# Substitutions in a minibinder against peptidyl-tRNA hydrolase

The target was peptidyl-tRNA hydrolase from Dolichocephalovirinae.

Target sequence: MANDQNRDFTCCYLLMRVDLKSLCVGKAIAQAHHAGLQLEHDSKEWTSEQQAIFARYRKEARGFGTTITLAVTEQEMRAAMIRARDLGYLHGVVHDPEYPLVDGGFMHHIPLDTCAYVFGEKRFVENAVIGLDLLRRASLWQPVPKVPADG

Starting binder sequence: METEEEVKEKIEKALKELKEVNEDIYELYESAVRHLLLRGFSEDERTKKLQKLAKQIEEYLEAMR

Co-folded model of the target and the binder:
Amino acid sequence: MANDQNRDFTCCYLLMRVDLKSLCVGKAIAQAHHAGLQLEHDSKEWTSEQQAIFARYRKEARGFGTTITLAVTEQEMRAAMIRARDLGYLHGVVHDPEYPLVDGGFMHHIPLDTCAYVFGEKRFVENAVIGLDLLRRASLWQPVPKVPADG
Amino acid sequence: METEEEVKEKIEKALKELKEVNEDIYELYESAVRHLLLRGFSEDERTKKLQKLAKQIEEYLEAMR
């Protein structure tokens, strides 16, 4: 199934919360975009060795960066972030300070941690931070009709 | 102007009413409040963020009356 080349690739594991009932596929895609921007920003504060790994990431997928999205609860996301921190892996929590939600004609802006990333060489991140249980969570959503924008 | 304790009391009251009005929205705001209390914000910054949440919850509850 996996070959040796895939084990050597760098990867961003995006841990997307699926325990937010309001997080439709469109909002999840926007949060994933924010995670990519945050990964790029966070990389500026990494060591030279870590930035070299990020440079590999940018090259290995023709500049798109290999990203694997996994379904998580808040608890699973936070546990993975603690493991990443304690083991020294590159990570970040994506905080939307004004997560938008419309209900009953009212527009909410709720500060939420919507997703998180763990970044590095695929084999090491998989073994140390992600684990087999989360790796089996690649199916997040079924396609749904797009909800019309209010206003 | 408001102390953190005064704001926490307002939020707790608002969340209690919100839960009876819309449990799904309550869960989002409860999560947001819990998150703000667990992060390492300064007391002043945390109080401001809690005030904003309390105001938004109260405005929503008023709209739902």
């Amino acid at each position: 199934m996996a070959n040796d080349q895939n084990r050597d690739f760098t990867c961003c594991y995006l841990l997307m919360r699926v325990d937010l009932k309001s997080l439709c596929v469109g909002k999840a895609i926007a949060q994933a975009h924010h995670a990519g921007l945050q990964l790029e920003h966070d990389s500026k504060e990494w060591t030279s060795e870590q930035q070299a790994i990020f440079a590999r990431y940018r090259k290995e997928a023709r500049g798109f960066g290999t990203t694997i999205t996994l379904a998580v609860t808040e608890q699973e996301m936070r546990a993975a972030m603690i493991r990443a921190r304690d083991l020294g892996y590159l990570h970040g929590v994506v905080h939307d300070p004004e997560y938008p939600l419309v209900d009953g004609g009212f527009m909410h802006h709720i500060p939420l941690d919507t997703c998180a990333y763990v970044f590095g060489e695929k084999r090491f991140v998989e073994n140390a931070v992600i684990g087999l249980d989360l790796l089996r969570r690649a199916s997040l959503w079924q396609p749904v009709p797009k909800v019309p924008a209010d206003g | 102007m408001e102390t953190e304790e005064e704001v926490k009391e307002k939020i707790e009251k608002a969340l209690k009413e919100l839960k009876e009005v819309n449990e799904d929205i309550y869960e989002l705001y409860e999560s947001a409040v819990r998150h703000l209390l667990l992060r390492g914000f300064s007391e002043d910054e945390r109080t401001k963020k809690l005030q904003k949440l309390a105001k938004q919850i109260e405005e929503y509850l008023e709209a739902m009356r």

All structures and effects below were computed rather than measured, and real binding may differ.

## Y to I at position 60

Changing Y to I at position 60, in binder helix 3, was expected to reduce affinity sharply relative to the starting design, the first incumbent. Y60 had hydrogen-bonded to target D103 and rested against target F106 and H108, whereas the mutant could not be placed reliably. Isoleucine lacks both the hydroxyl and the ring, and either loss may have mattered.

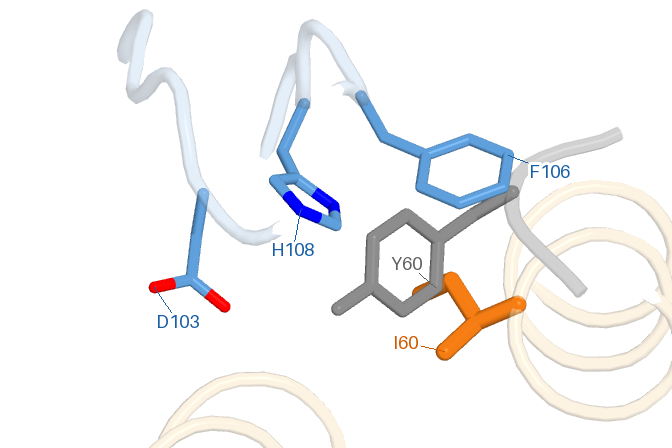
Y to I at position 60 beside target D103, F106 and H108, with the old side chain gray, the new one orange and target residues blue. These views use one predicted model apiece and draw its polar contacts as dashes; a bond that most other predictions lack is treated as absent in the text.

## Y to E at position 29, S to T at 31 and L to V at 53

This triple mutant was expected to reduce affinity, and its position on the target was uncertain. In the incumbent, Y29 in helix 2 had hydrogen-bonded to target H108 and lain against H108 and I110. Binder S31 had bonded to target E74, and L53 in helix 3 had touched target P111. Glutamate may have suited the partly nonpolar site of Y29 poorly, but the substitutions could not be judged separately.

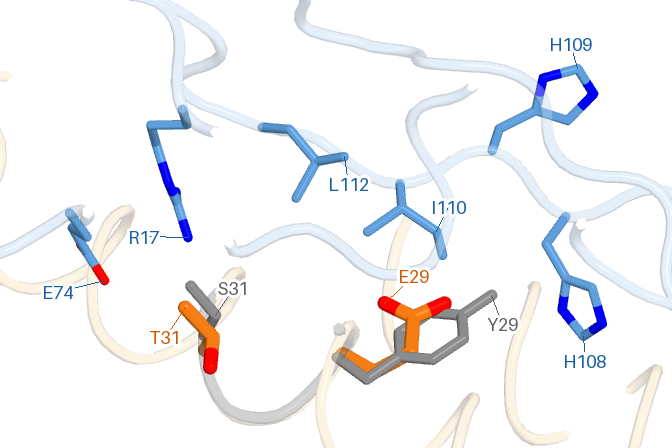
Y to E at position 29 and S to T at 31, with target R17, E74, H108 and I110.

## L to V at position 28

Expected affinity was essentially unchanged by L to V at position 28, in helix 2. Leucine had touched target I110, while valine nestled among target Y99, L101, I110 and L112. Binder S31 gained a hydrogen bond to target R17, but A32 left target P111, and Q56 left target F106 and H108. These shifts may have cancelled out, and the incumbent was retained.

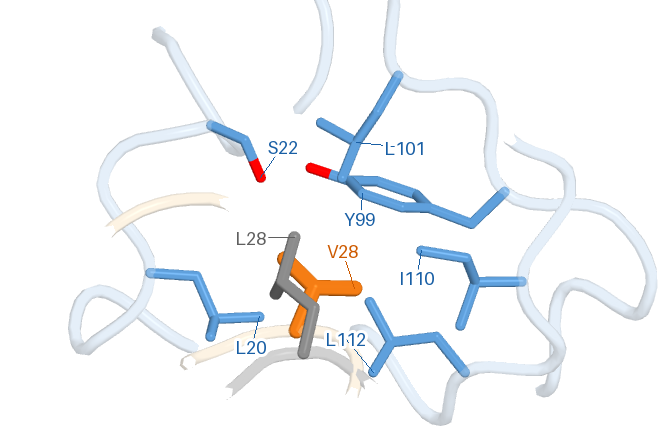
L to V at position 28, near target Y99, L101, I110 and L112.

## Y to Q at position 29, Q to R at 56 and Y to Q at 60

Together, these substitutions were expected to reduce affinity greatly. No dependable complex emerged. Both tyrosines had rested on target H108, and binder Q56 had lain along target F106, H108 and H109, bonding to the H109 backbone. Removing the aromatic rings probably stripped this strand of its cover, although the arginine may also have contributed.

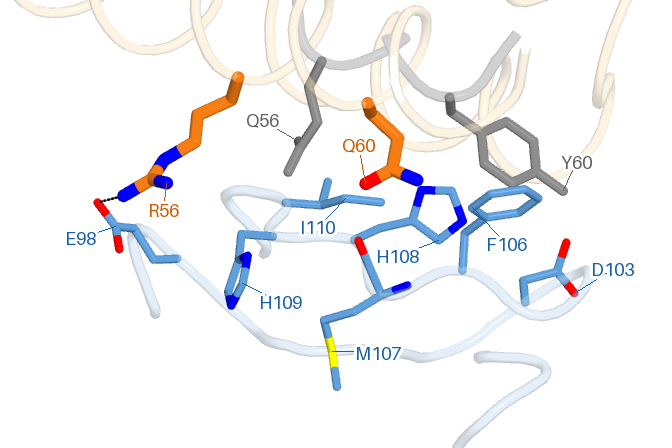
Q to R at position 56 and Y to Q at 60, with target D103, F106, H108 and H109.

## H to S at position 35

A large enhancement of affinity was expected from H to S at position 35, in helix 2. Histidine had touched and hydrogen-bonded to target D113. Serine bonded to the backbone of D113 and sat against both it and target L112. Binder S31, L36 and L38 also gained contacts with target R17, P111 and R78, respectively, suggesting that the smaller side chain let the helix settle closer. This mutant became the incumbent.

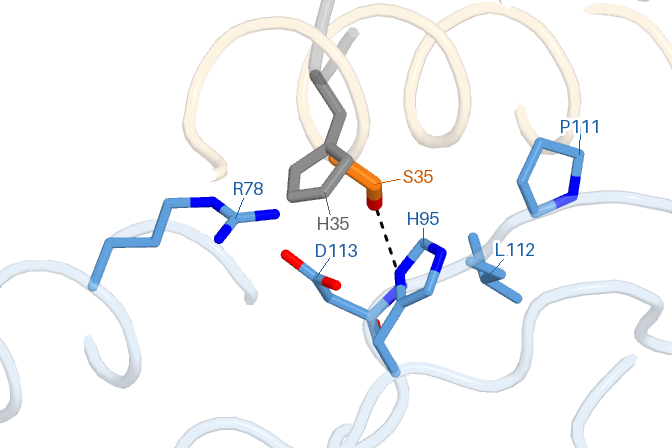
H to S at position 35, with target R78, P111, L112 and D113.

## Q to K at position 56

With Q to K at position 56, little change in affinity was expected. Lysine kept the hydrogen bond to the target H109 backbone and traded glutamine's packing along that strand for a salt bridge to target E98. Other contacts were exchanged: binder A63 reached target F106, for example, while N22 lost its bond to target D103. The incumbent stayed.

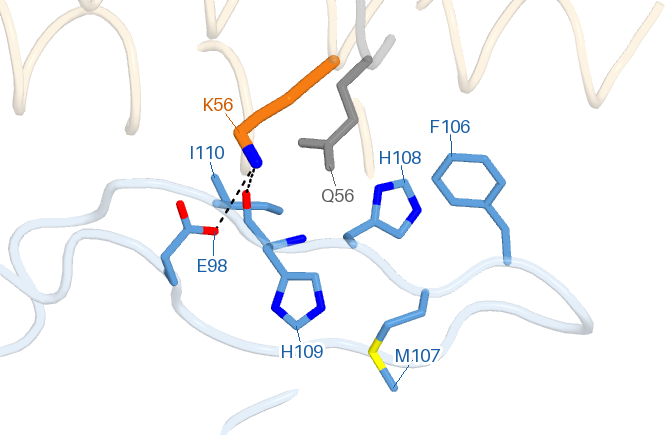
Q to K at position 56, near target E98, F106, H108 and H109.

## L to V at position 28, L to W at 38 and R to Q at 39

This combination was expected to enhance affinity and became the incumbent. V28 again sat among target Y99, L101, I110 and L112. At the end of helix 2, L38 had touched only target R78, whereas W38 also covered target M81, I82 and V93, a nonpolar patch suited to a broad ring. Loop residue Q39 stayed against target H95 and added a hydrogen bond to D113. Valine had been neutral in the starting design, which pointed toward position 38 or 39 without settling the credit.

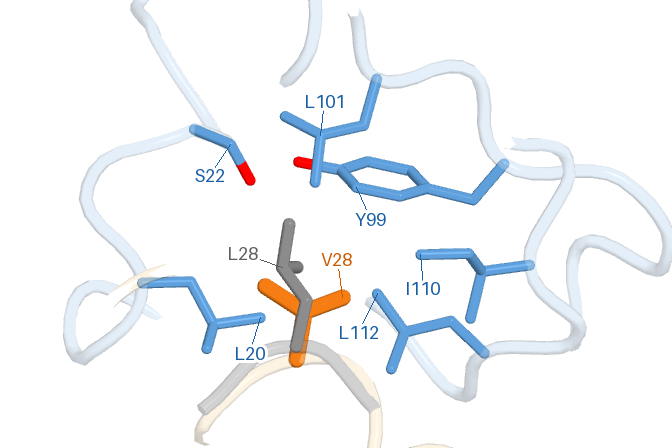
L to V at position 28, with target L20, Y99, L101, I110 and L112.

## S to Q at position 31

Replacing S with Q at position 31 was expected to reduce affinity substantially. Serine had hydrogen-bonded to both target R17 and E74, but glutamine held only R17. Binder V28 also lost target Y99 and L112, and a new salt bridge from binder E27 to target K21 did not compensate. The longer side chain probably displaced the helix.

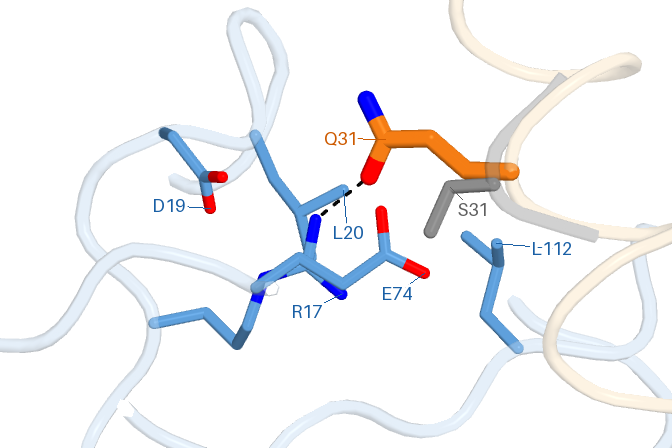
S to Q at position 31, near target R17, E74 and L112.

## F to N at position 41

The substitution of F to N at position 41, in the loop after helix 2, left expected affinity about the same. Phenylalanine had only grazed target H95, and asparagine made no lasting contact. Binder Q39 lost its hydrogen bond to target D113 at no evident cost. The incumbent was kept.

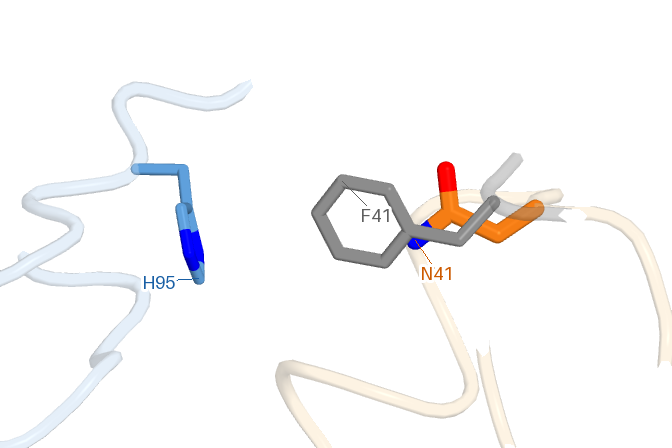
F to N at position 41, beside target H95.

## N to V at position 22, S to R at 31 and S to W at 35

A steep reduction in affinity was expected for this mutant, which found no reliable placement. Valine could not reproduce the hydrogen bond from loop residue N22 to target D103. Binder S31 had fitted against target R17 and E74, and S35 against target L112 and D113, with a further bond to R78. Crowding at these sites was plausible, though no single cause was isolated.

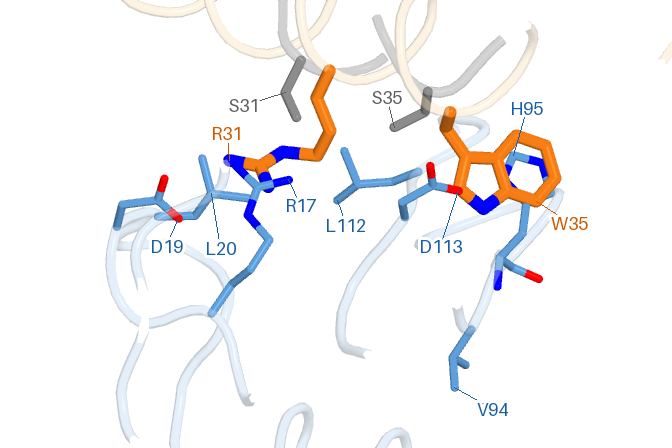
S to W at position 35 and S to R at 31, laid onto the incumbent's pose near target R17, H95, L112 and D113.

## Y to N at position 29, A to W at 32 and L to W at 36

These helix 2 substitutions were expected to reduce affinity severely. The binding arrangement could not be predicted with confidence. Y29 had engaged target H108 and I110, A32 had skimmed target I110, P111 and L112, and L36 had rested on P111. The lost tyrosine, the added bulk or both may have been responsible.

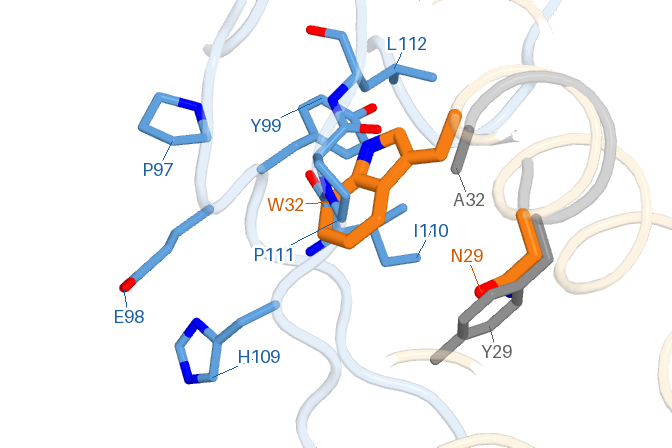
A to W at position 32 and Y to N at 29, laid onto the incumbent's pose near target Y99, I110, P111 and L112.

## R to I at position 34

Affinity was expected to fall with R to I at position 34, in helix 2. Both side chains lay against target E74, but only arginine formed a salt bridge with it. The charge pairing therefore seemed to add something that packing alone could not.

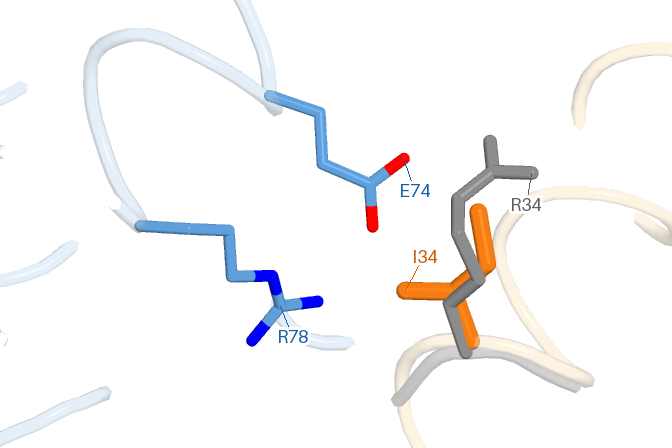
R to I at position 34, with target E74 and R78.

## S to N at position 35

The change of S to N at position 35 was expected to reduce affinity. Asparagine kept the bond to the target D113 backbone, but bonded to target E74 instead of R78 and no longer touched L112. Binder R34 lost its packing on target E74, and W38 slipped off target I82. Even modest extra bulk apparently disturbed the neighboring contacts.

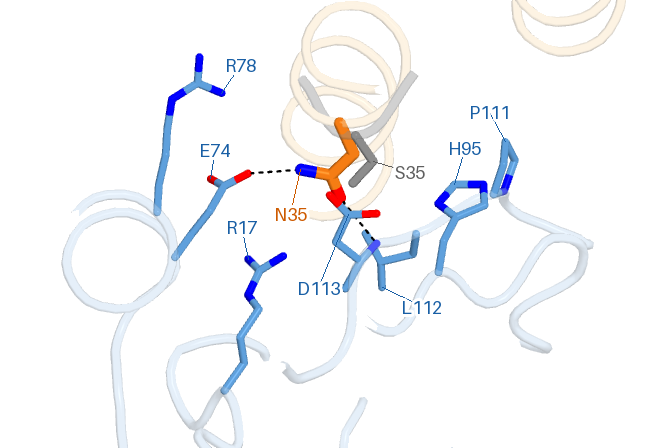
S to N at position 35, among target E74, R78, L112 and D113.

## R to T at position 34, L to K at 36 and Q to N at 39

For this mutant, the expected reduction in affinity was large. The original residues had engaged target E74, P111, H95 and D113, but none of their replacements held a stable contact. Binder S35 also lost target L112 and D113, while Q56 and E59 regained target F106. This end of helix 2 appeared to lift away, for which no single substitution could be blamed.

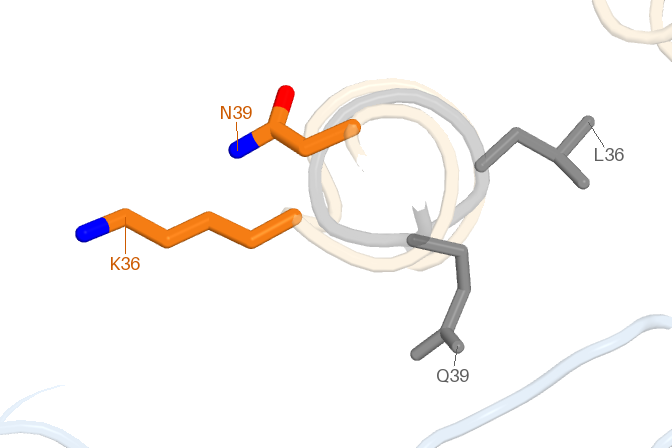
Q to N at position 39 and L to K at 36, with the old binder laid onto the new pose and no target residue close enough to draw.

## W to Q at position 38

On its own, W to Q at position 38 was expected to reduce affinity markedly. Glutamine still touched target R78 but left M81, I82 and V93 uncovered. Leucine had also failed to reach these residues, supporting the inference that the broad tryptophan ring contributed to the earlier gain.

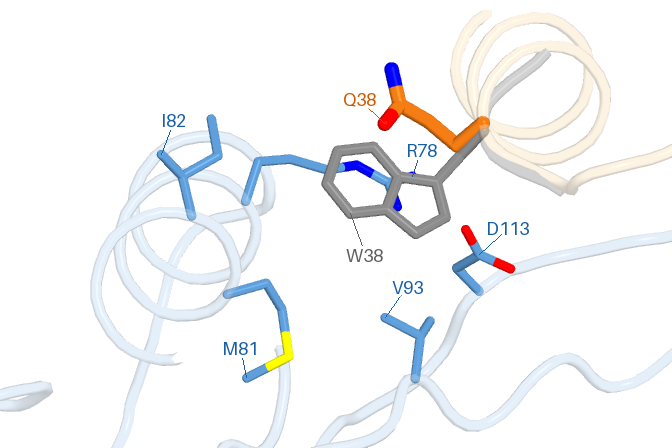
W to Q at position 38, with target R78, M81, I82 and V93.

## E to Q at position 27, S to F at 35 and L to D at 36

This set of helix 2 substitutions was expected to reduce affinity strongly. Position 27 brushed target D19 and L20 both before and after. F35 lay against target H95 and D113 without serine's hydrogen bonds, D36 did not keep leucine's contact with target P111, and W38 lost target R78 and M81. Bulk at 35 and charge at 36 were both plausible causes.

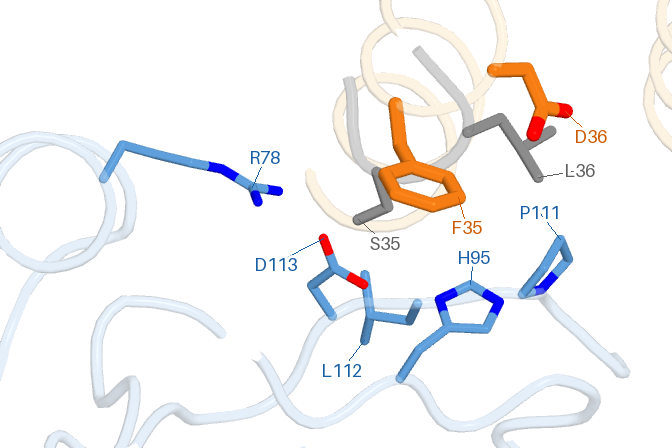
S to F at position 35 and L to D at 36, near target R78, H95, P111 and D113.

## Final design and preferences of the target

The best design carried L to V at position 28, H to S at 35, L to W at 38 and R to Q at 39. Its modelled interface was confident, and it was expected to enhance affinity greatly over the start.

Final binder sequence: METEEEVKEKIEKALKELKEVNEDIYEVYESAVRSLLWQGFSEDERTKKLQKLAKQIEEYLEAMR

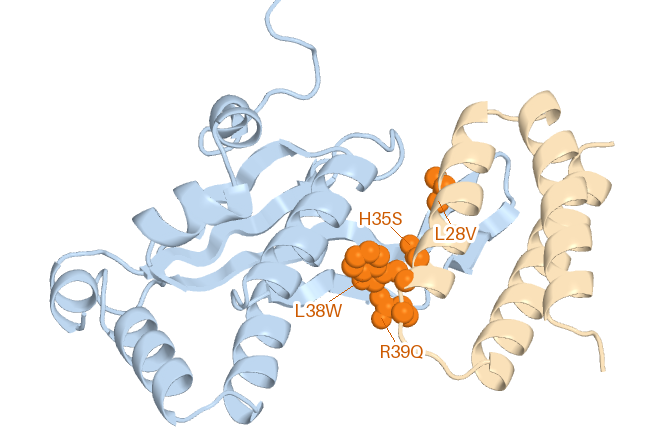
The final complex, with the target pale blue, the binder pale orange and side chains differing from the start as orange spheres.

The predictions favored a closely seated helix 2, with serine at binder position 31 bonding to target R17 and E74, and serine at 35 bonding to the target D113 backbone. They also favored a positive charge at 34 opposite target E74, a large aromatic at 38 over target M81, I82 and V93, and tyrosine at 60 against target D103, F106 and H108. Y29 on target H108 and L36 on target P111 appeared worth keeping, although each was only changed alongside other residues.

Binder position 28 accepted either leucine or valine, and positions 41 and 56 tolerated the single substitutions tried. The changes to avoid were larger side chains at 31 or 35, loss of the charge at 34, and removal of the rings at 38 or 60.